Researcher: The target is flagellar protein FlaF from Rhodospirillales: MTDTNTALSAREEAAYPFLECAVLLDNARKGEPIVQLADALDVNAARWQTVANRALVRSRQLPPTTSEFFSRASRFMVEAARTLRQQPDDKVIEMMIHMNLNMSETILTAR

The starting minibinder is: MTLEEIAKLPEEEALKEIEKIIKKNKDSPGVIFIEPLIKYSARKEGRRFSRSFYRKLQKIFRKYGLGYSNEDIAEFAEEYS

Computed backbone of the complex, before any changes:
């Protein structure tokens, strides 16, 4: 068994948190009470904030459009976490799932 | 018009409608998610927009100062994860 069969590549490691967020949001909307949804929303927002904070720290060394992308994305996810816990909207949660899946796919496949 | 409705249009008409949304919402943080959302909406219709469509969509984003490179995003994410 080689290390590549049991270890994540750098791209897989980078993509995995977004896939986790998609799964967490999907499980929350299918299953249990709003308390679980609020946790999923907070975890998702925190993940996008983490990436956005890294991009902000490195903003002088990045294309401005890259840092702006993460700035906008994290602001969206934070606002969604606030609004959806008060007024859940399955269609918006579904969109957020696919925003995360697309981010994971982008990391894994972009050349 | 919703992204679900747009996903049913011919590609040139879809781009025109998406540009209206981008122009109207250029200051909203969510606007940068239009590409993944239209891709998802198209998949729900059993459809795949062409590579030319997505190239033109990014050209529209660049027109409004919102362009980004998926390659740059992936490179950053890999380097600093």
């Amino acid at each position: 068994m080689t290390d590549t069969n049991t270890a994540l590549s750098a791209r897989e490691e980078a993509a995995y948190p977004f896939l986790e967020c998609a799964v967490l949001l999907d499980n929350a909307r299918k299953g249990e009470p709003i308390v679980q949804l609020a946790d999923a929303l907070d975890v998702n927002a925190a993940r996008w904030q983490t990436v956005a904070n890294r991009a902000l720290v490195r903003s002088r060394q990045l294309p401005p459009t890259t840092s702006e992308f993460f700035s906008r994305a994290s602001r969206f996810m934070v606002e969604a976490a606030r609004t959806l816990r008060q007024q859940p909207d399955d269609k918006v949660i579904e969109m957020m799932i696919h925003m995360n899946l697309n981010m994971s796919e982008t990391i894994l496949t972009a050349r | 018009m919703t992204l679900e409705e747009i996903a049913k249009l011919p590609e040139e008409e879809a781009l025109k409608e998406i540009e209206k949304i981008i122009k109207k919402n250029k200051d909203s943080p969510g606007v940068i998610f239009i590409e993944p959302l239209i891709k998802y909406s198209a998949r729900k219709e059993g459809r795949r927009f062409s590579r030319s469509f997505y190239r033109k969509l990014q050209k529209i984003f660049r027109k409004y100062g919102l362009g980004y490179s998926n390659e740059d995003i992936a490179e950053f994410a890999e380097e600093y994860s």

Modeller: Every structure and outcome here is a computed prediction, with nothing measured in a lab.

Researcher: The first step makes binder replacements G30E and Y68F. G30 grazes target F76, and Y68 rests on target F69. True or false: predicted binding falls.

Modeller: True, sharply. E30 meets target F76 and F68 spreads over target T65, E68 and F69, but contacts elsewhere disappear. Either replacement could be responsible.

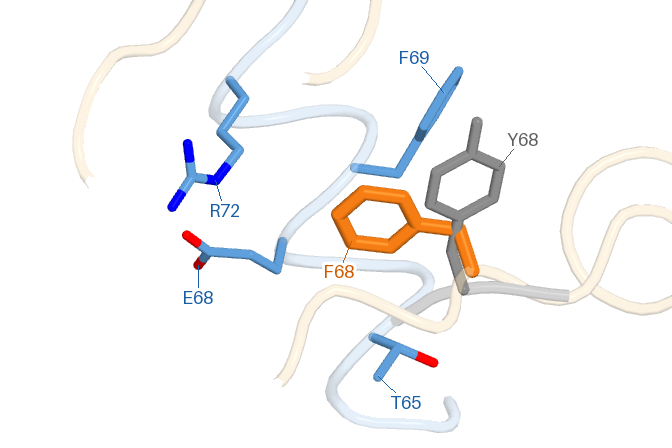
Y68F beside target T65, E68, F69 and R72, with the old side chain gray, the new orange and target residues blue. Only one of the repeated predictions is pictured each time, with dashes for its possible hydrogen bonds; the text goes by what most predictions agree on, which may be fewer bonds.

Researcher: Binder E71 touches target R111, while E78 lies against target A10 and salt-bridges R11. Do E71K and E78L weaken the interaction?

Modeller: No, it is predicted to tighten, making this the current lead. Both positions keep their neighbours, without the salt bridge. Leucine may suit target A10 and the nonpolar stem of R11, though its contribution isn't isolated.

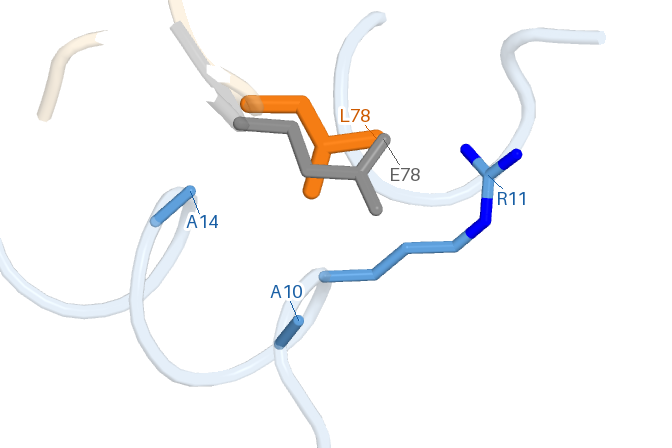
E78L beside target A10, R11 and A14.

Researcher: Binder Y40 hydrogen-bonds to target E94 and H98, and D72 touches target P63. Are Y40I and D72S bad news?

Modeller: Yes, very bad for predicted binding. S72 bonds to target T66, while I40 keeps only packing against target H98. Isoleucine may cover this surface less well than a ring.

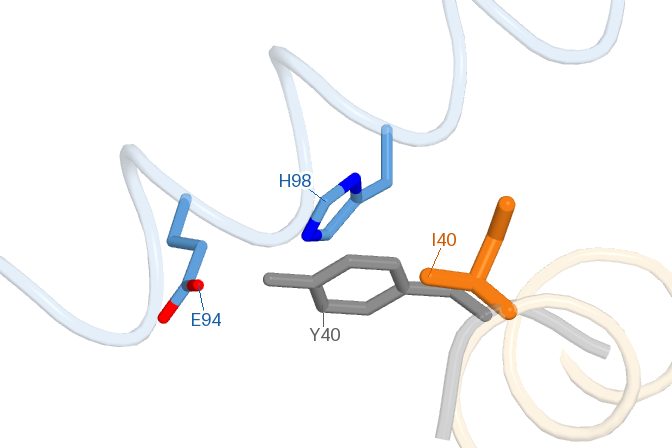
Y40I beside target E94 and H98.

Researcher: Binder I32 sits against target F69, R72 and A73, and A77 against target I107. True or false: I32M with A77Y binds less well than the current lead.

Modeller: True, far less well in the prediction. M32 loses target A73. Y77 reaches target A14, F18, V51 and M103 besides I107, but its bulk may shift the binder.

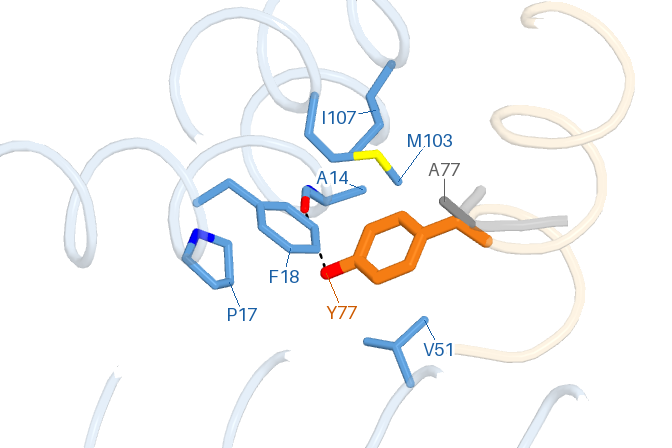
A77Y among target A14, P17, F18, V51, M103 and I107.

Researcher: Binder P36 touches target N102, and L78 target A10 and R11. Do P36V and L78E weaken the interaction?

Modeller: No, predicted binding is essentially unaffected, and the current lead stays. V36 adds target M99, and E78 restores the bridge to target R11. The effects may be small or may cancel.

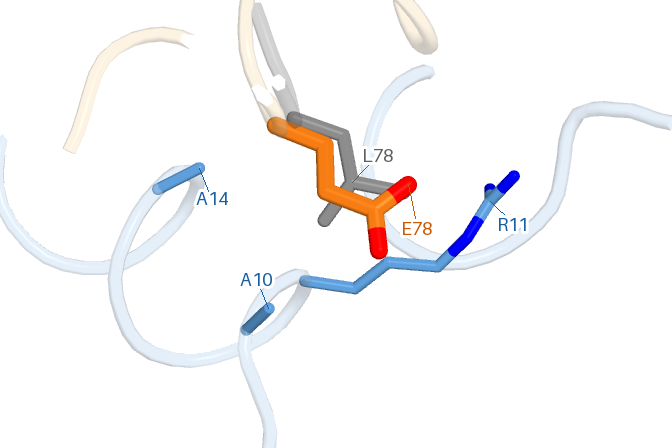
L78E beside target A10, R11 and A14.

Researcher: Binder Y40 bonds to target E94 and H98, and K71 touches target R111. Are Y40F and K71E bad news?

Modeller: No, good news for predicted binding, and both carry forward. F40 lies across target H98, L101 and N102, while E71 only brushes R111. Binder K39 and K44 gain salt bridges to target E105 and E94 respectively. Losing the hydroxyl may let the ring settle better.

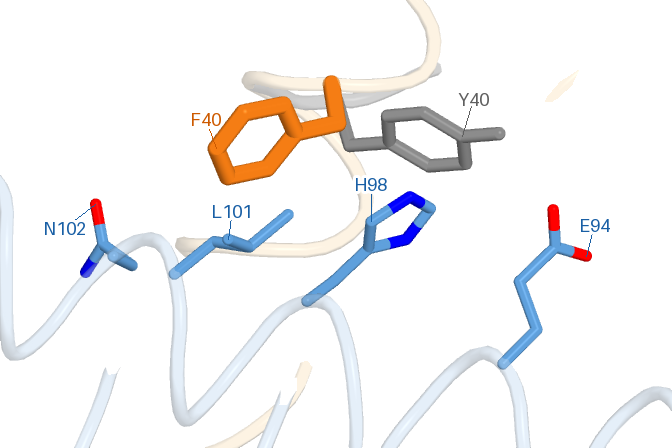
Y40F among target E94, H98, L101 and N102.

Researcher: Binder L37 touches target M95 and H98, and S41 has no steady partner. Do L37F and S41E weaken the interaction?

Modeller: No, the modelled interaction tightens, and this becomes the current lead. F37 spans target K91, E94, M95 and H98. That broader packing plausibly outweighs placing E41 near the target's similarly negative E94.

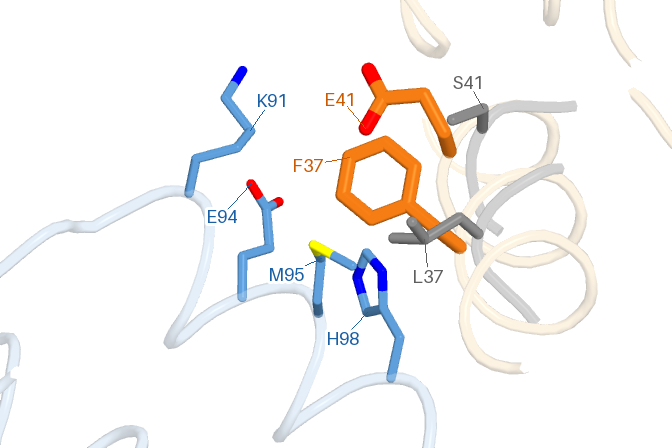
L37F and S41E beside target K91, E94, M95 and H98.

Researcher: Binder Y68 touches target F69, and I73 target F69, F70 and M103. True or false: Y68F with I73V reduces binding.

Modeller: True, predicted binding drops. F68 adds target T65, E68 and R72, and V73 keeps the same partners. Valine may fill this hydrophobic patch less fully, or the tyrosine hydroxyl may matter.

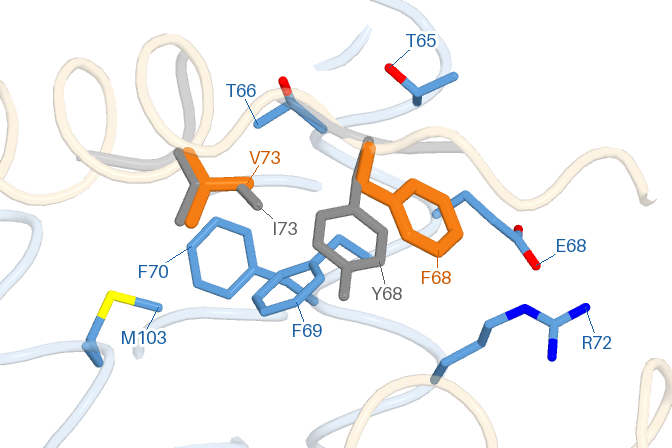
I73V and Y68F near target T65, E68, F69, F70, R72 and M103.

Researcher: Binder F40 covers target H98, L101 and N102, and L78 meets target A10 and R11. Do F40V and L78F weaken the interaction?

Modeller: Yes, greatly, by prediction. F78 adds target A14, but V40 retains only H98, again suggesting that position 40 needs a ring's reach.

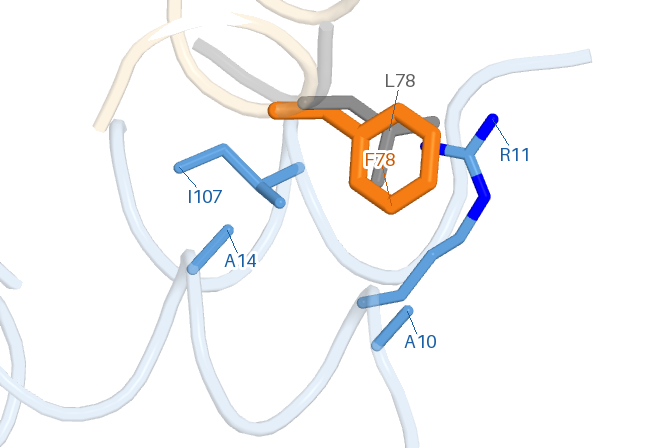
L78F beside target A10, R11, A14 and I107.

Researcher: Binder F33 nestles among target A73, F76, M77, M95 and M99, and P36 meets target H98, M99 and N102. Are F33V and P36M bad news?

Modeller: Yes, computed binding is far weaker. M36 trades target H98 for F69, and V33 holds only M99. Valine probably leaves a hydrophobic pocket underfilled.

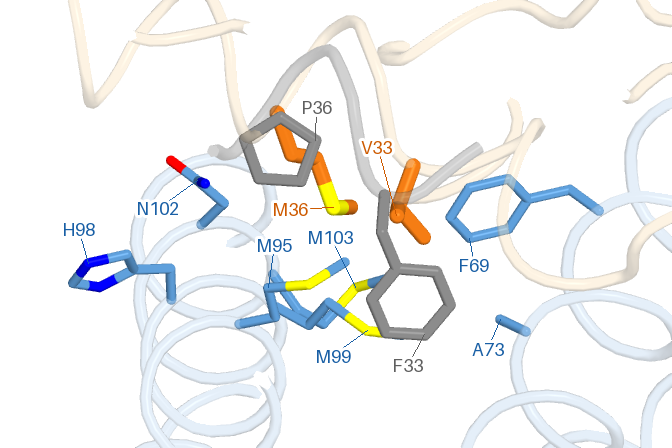
F33V and P36M near target F69, A73, M95, H98, M99 and N102.

Researcher: Binder P29 rests on target R72 and R75, and F40 on target H98, L101 and N102. True or false: P29R with F40Y binds less well.

Modeller: True, as modelled. Y40 keeps its packing and adds hydrogen bonds to target E105 and the L101 backbone. R29 scarcely reaches target R72, so lost packing there may contribute.

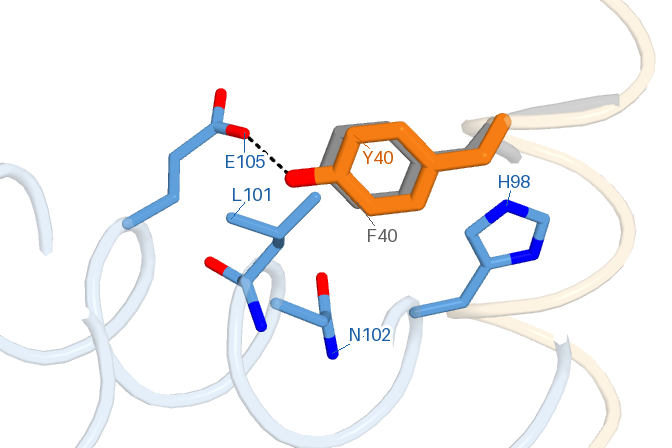
F40Y beside target H98, L101, N102 and E105.

Researcher: Binder L66 touches target R72, and N70 skims target N102 and T106. Do L66I and N70D weaken the interaction?

Modeller: No, predicted binding is about the same, and neither is kept. I66 still meets target R72 and D70 rests on T106, consistent with these similarly sized side chains being tolerated.

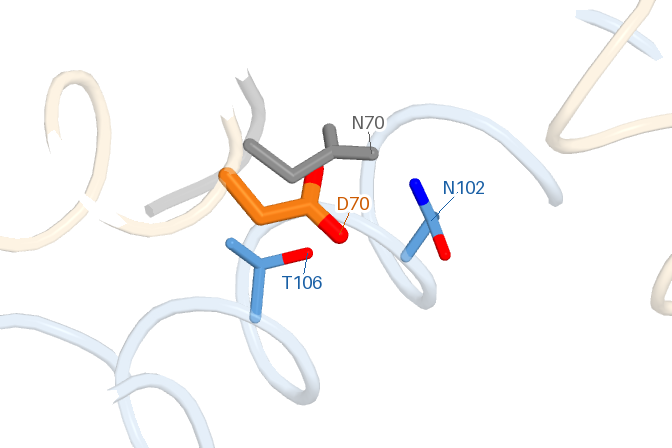
N70D beside target N102 and T106.

Researcher: Binder P29 contacts target R72 and R75, and L78 target A10 and R11. Are P29W and L78Y bad news?

Modeller: Yes, expected binding declines. W29 leaves target R72 to lie along R75, F76 and E79, and Y78 adds target A14. The contacts don't clearly explain the decline.

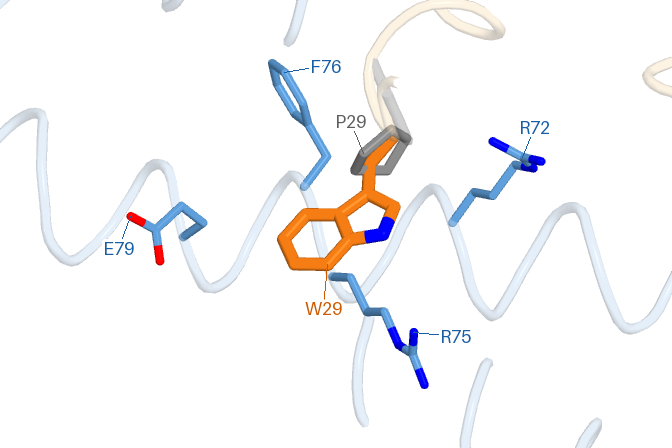
P29W beside target R72, R75, F76 and E79.

Researcher: Binder K39 hydrogen-bonds to target N102 and salt-bridges E105, while E41 sits near target E94. True or false: K39H with E41Y reduces binding.

Modeller: True, the predicted loss is large. No reliable bound arrangement emerges, so the new contacts are unknown. Losing lysine's charge is one possible cause.

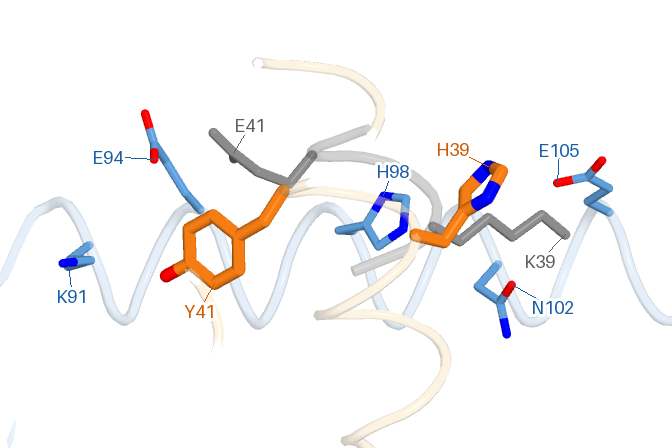
K39H and E41Y with target K91, E94, H98, N102 and E105.

Researcher: Binder K39 has those same links, and N70 skims target N102 and T106. Do K39G and N70R weaken the interaction?

Modeller: Yes, severely in the prediction. R70 touches target T106, but G39 has no lasting partner. Glycine removes the polar links and may also loosen the binder's helix.

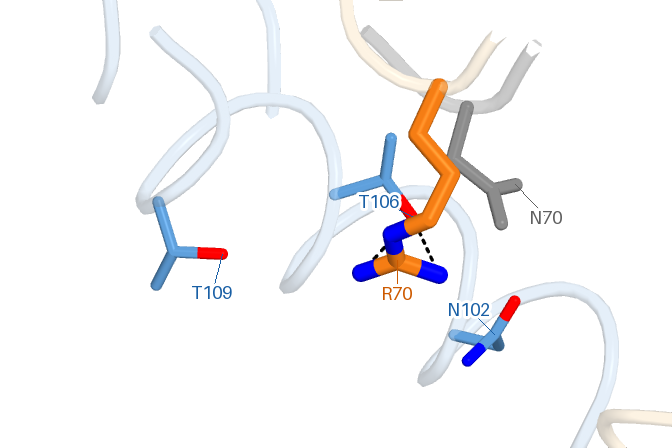
N70R beside target N102, T106 and T109.

Researcher: With binder K39 engaging target N102 and E105, and A77 touching target I107, are K39R and A77R bad news?

Modeller: Yes, modelled binding weakens. R39 keeps the bond to target N102 but loses the E105 bridge. R77 reaches target A14, F18, M103 and I107, with its charge near target R54. Both the missing bridge and repulsion could hurt.

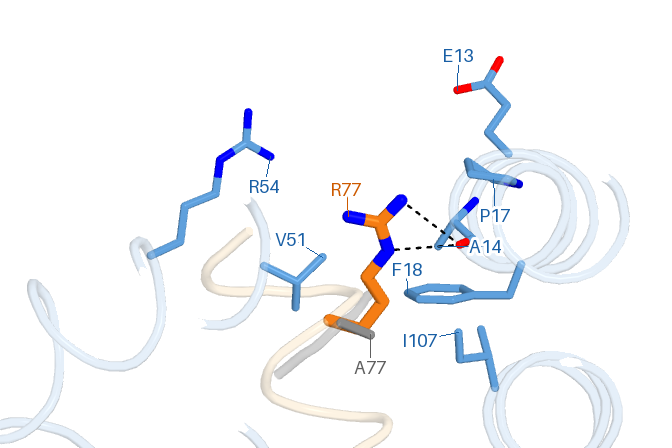
A77R among target A14, F18, V51, R54 and I107.

Researcher: Binder P29 meets target R72 and R75, and I32 target F69, R72, A73 and M99. True or false: P29L with I32V binds less well.

Modeller: False, it is predicted to bind about as well, and the current lead stays. L29 gains target F76 while V32 loses target M99, possibly an even trade.

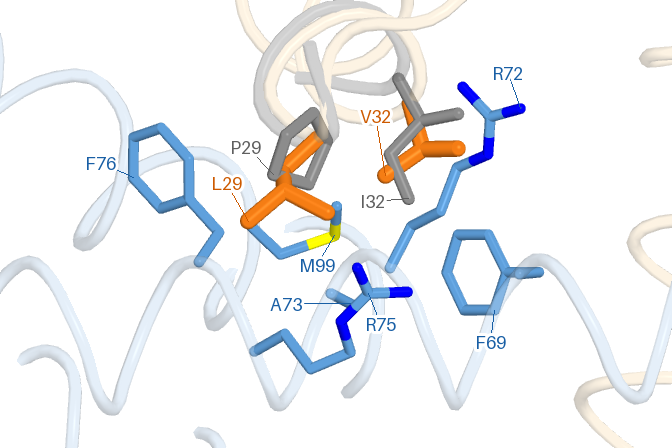
I32V and P29L near target F69, R72, A73, R75, F76 and M99.

Researcher: Binder K39 links to target N102 and E105, and F40 covers target H98, L101 and N102. Do K39N and F40I weaken the interaction?

Modeller: Yes, predicted binding falls steeply. N39 finds no steady partner, and I40 touches only target E94 and H98. Both side chains seem too short to preserve the earlier contacts.

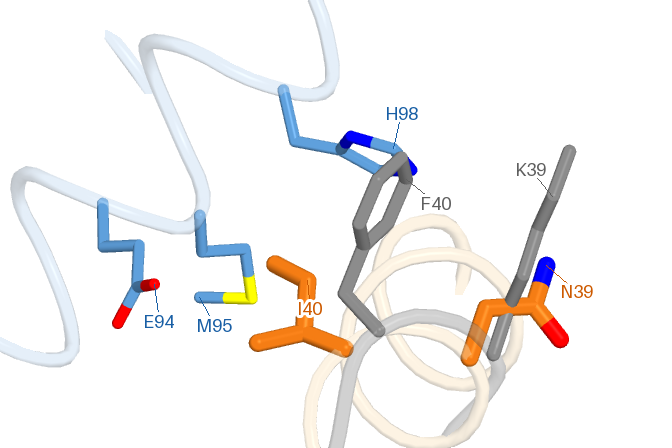
F40I and K39N near target E94, M95 and H98, with the old binder laid onto the new pose.

Researcher: Which design is best overall?

Modeller: The one carrying L37F, Y40F, S41E and E78L, with a confidently modelled interface and far better predicted binding than the start: MTLEEIAKLPEEEALKEIEKIIKKNKDSPGVIFIEPFIKFEARKEGRRFSRSFYRKLQKIFRKYGLGYSNEDIAEFALEYS

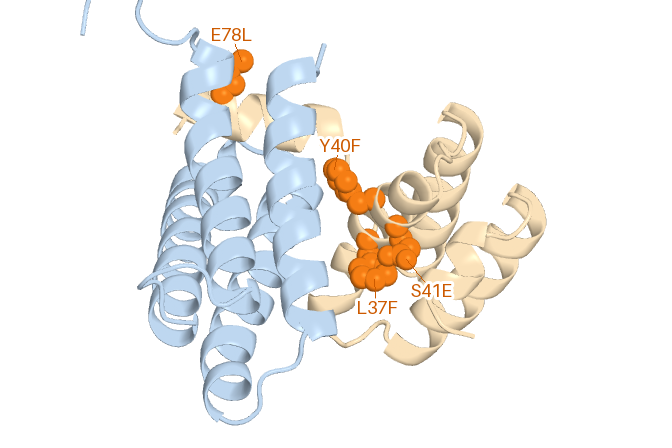
The final complex, with the target pale blue, the binder pale orange and side chains that differ from the start as orange spheres.

Researcher: What does this target want from a binder?

Modeller: The predictions favor two largely hydrophobic helical faces. On one, binder F33 fills the pocket around target F76, M77 and M99, while F37 and F40 lay aromatic rings around target H98. Modest nonpolar side chains suit binder positions 29, 32 and 36. Alongside, binder K39 and R43 pair with target E105, and binder K44 with target E94.

On the other, binder I73 and F76 supply hydrophobic bulk around target F70, a small binder A77 fits against target I107, and binder L78 covers target A10 and R11, where glutamate also appears workable.

The predictions disfavor shrinking binder F33 or F40, replacing K39, putting bulky residues at 77, or placing arginine or tryptophan at 29. Extra contacts alone do not ensure better predicted binding, and because the replacements come in pairs, each single-position preference remains an inference.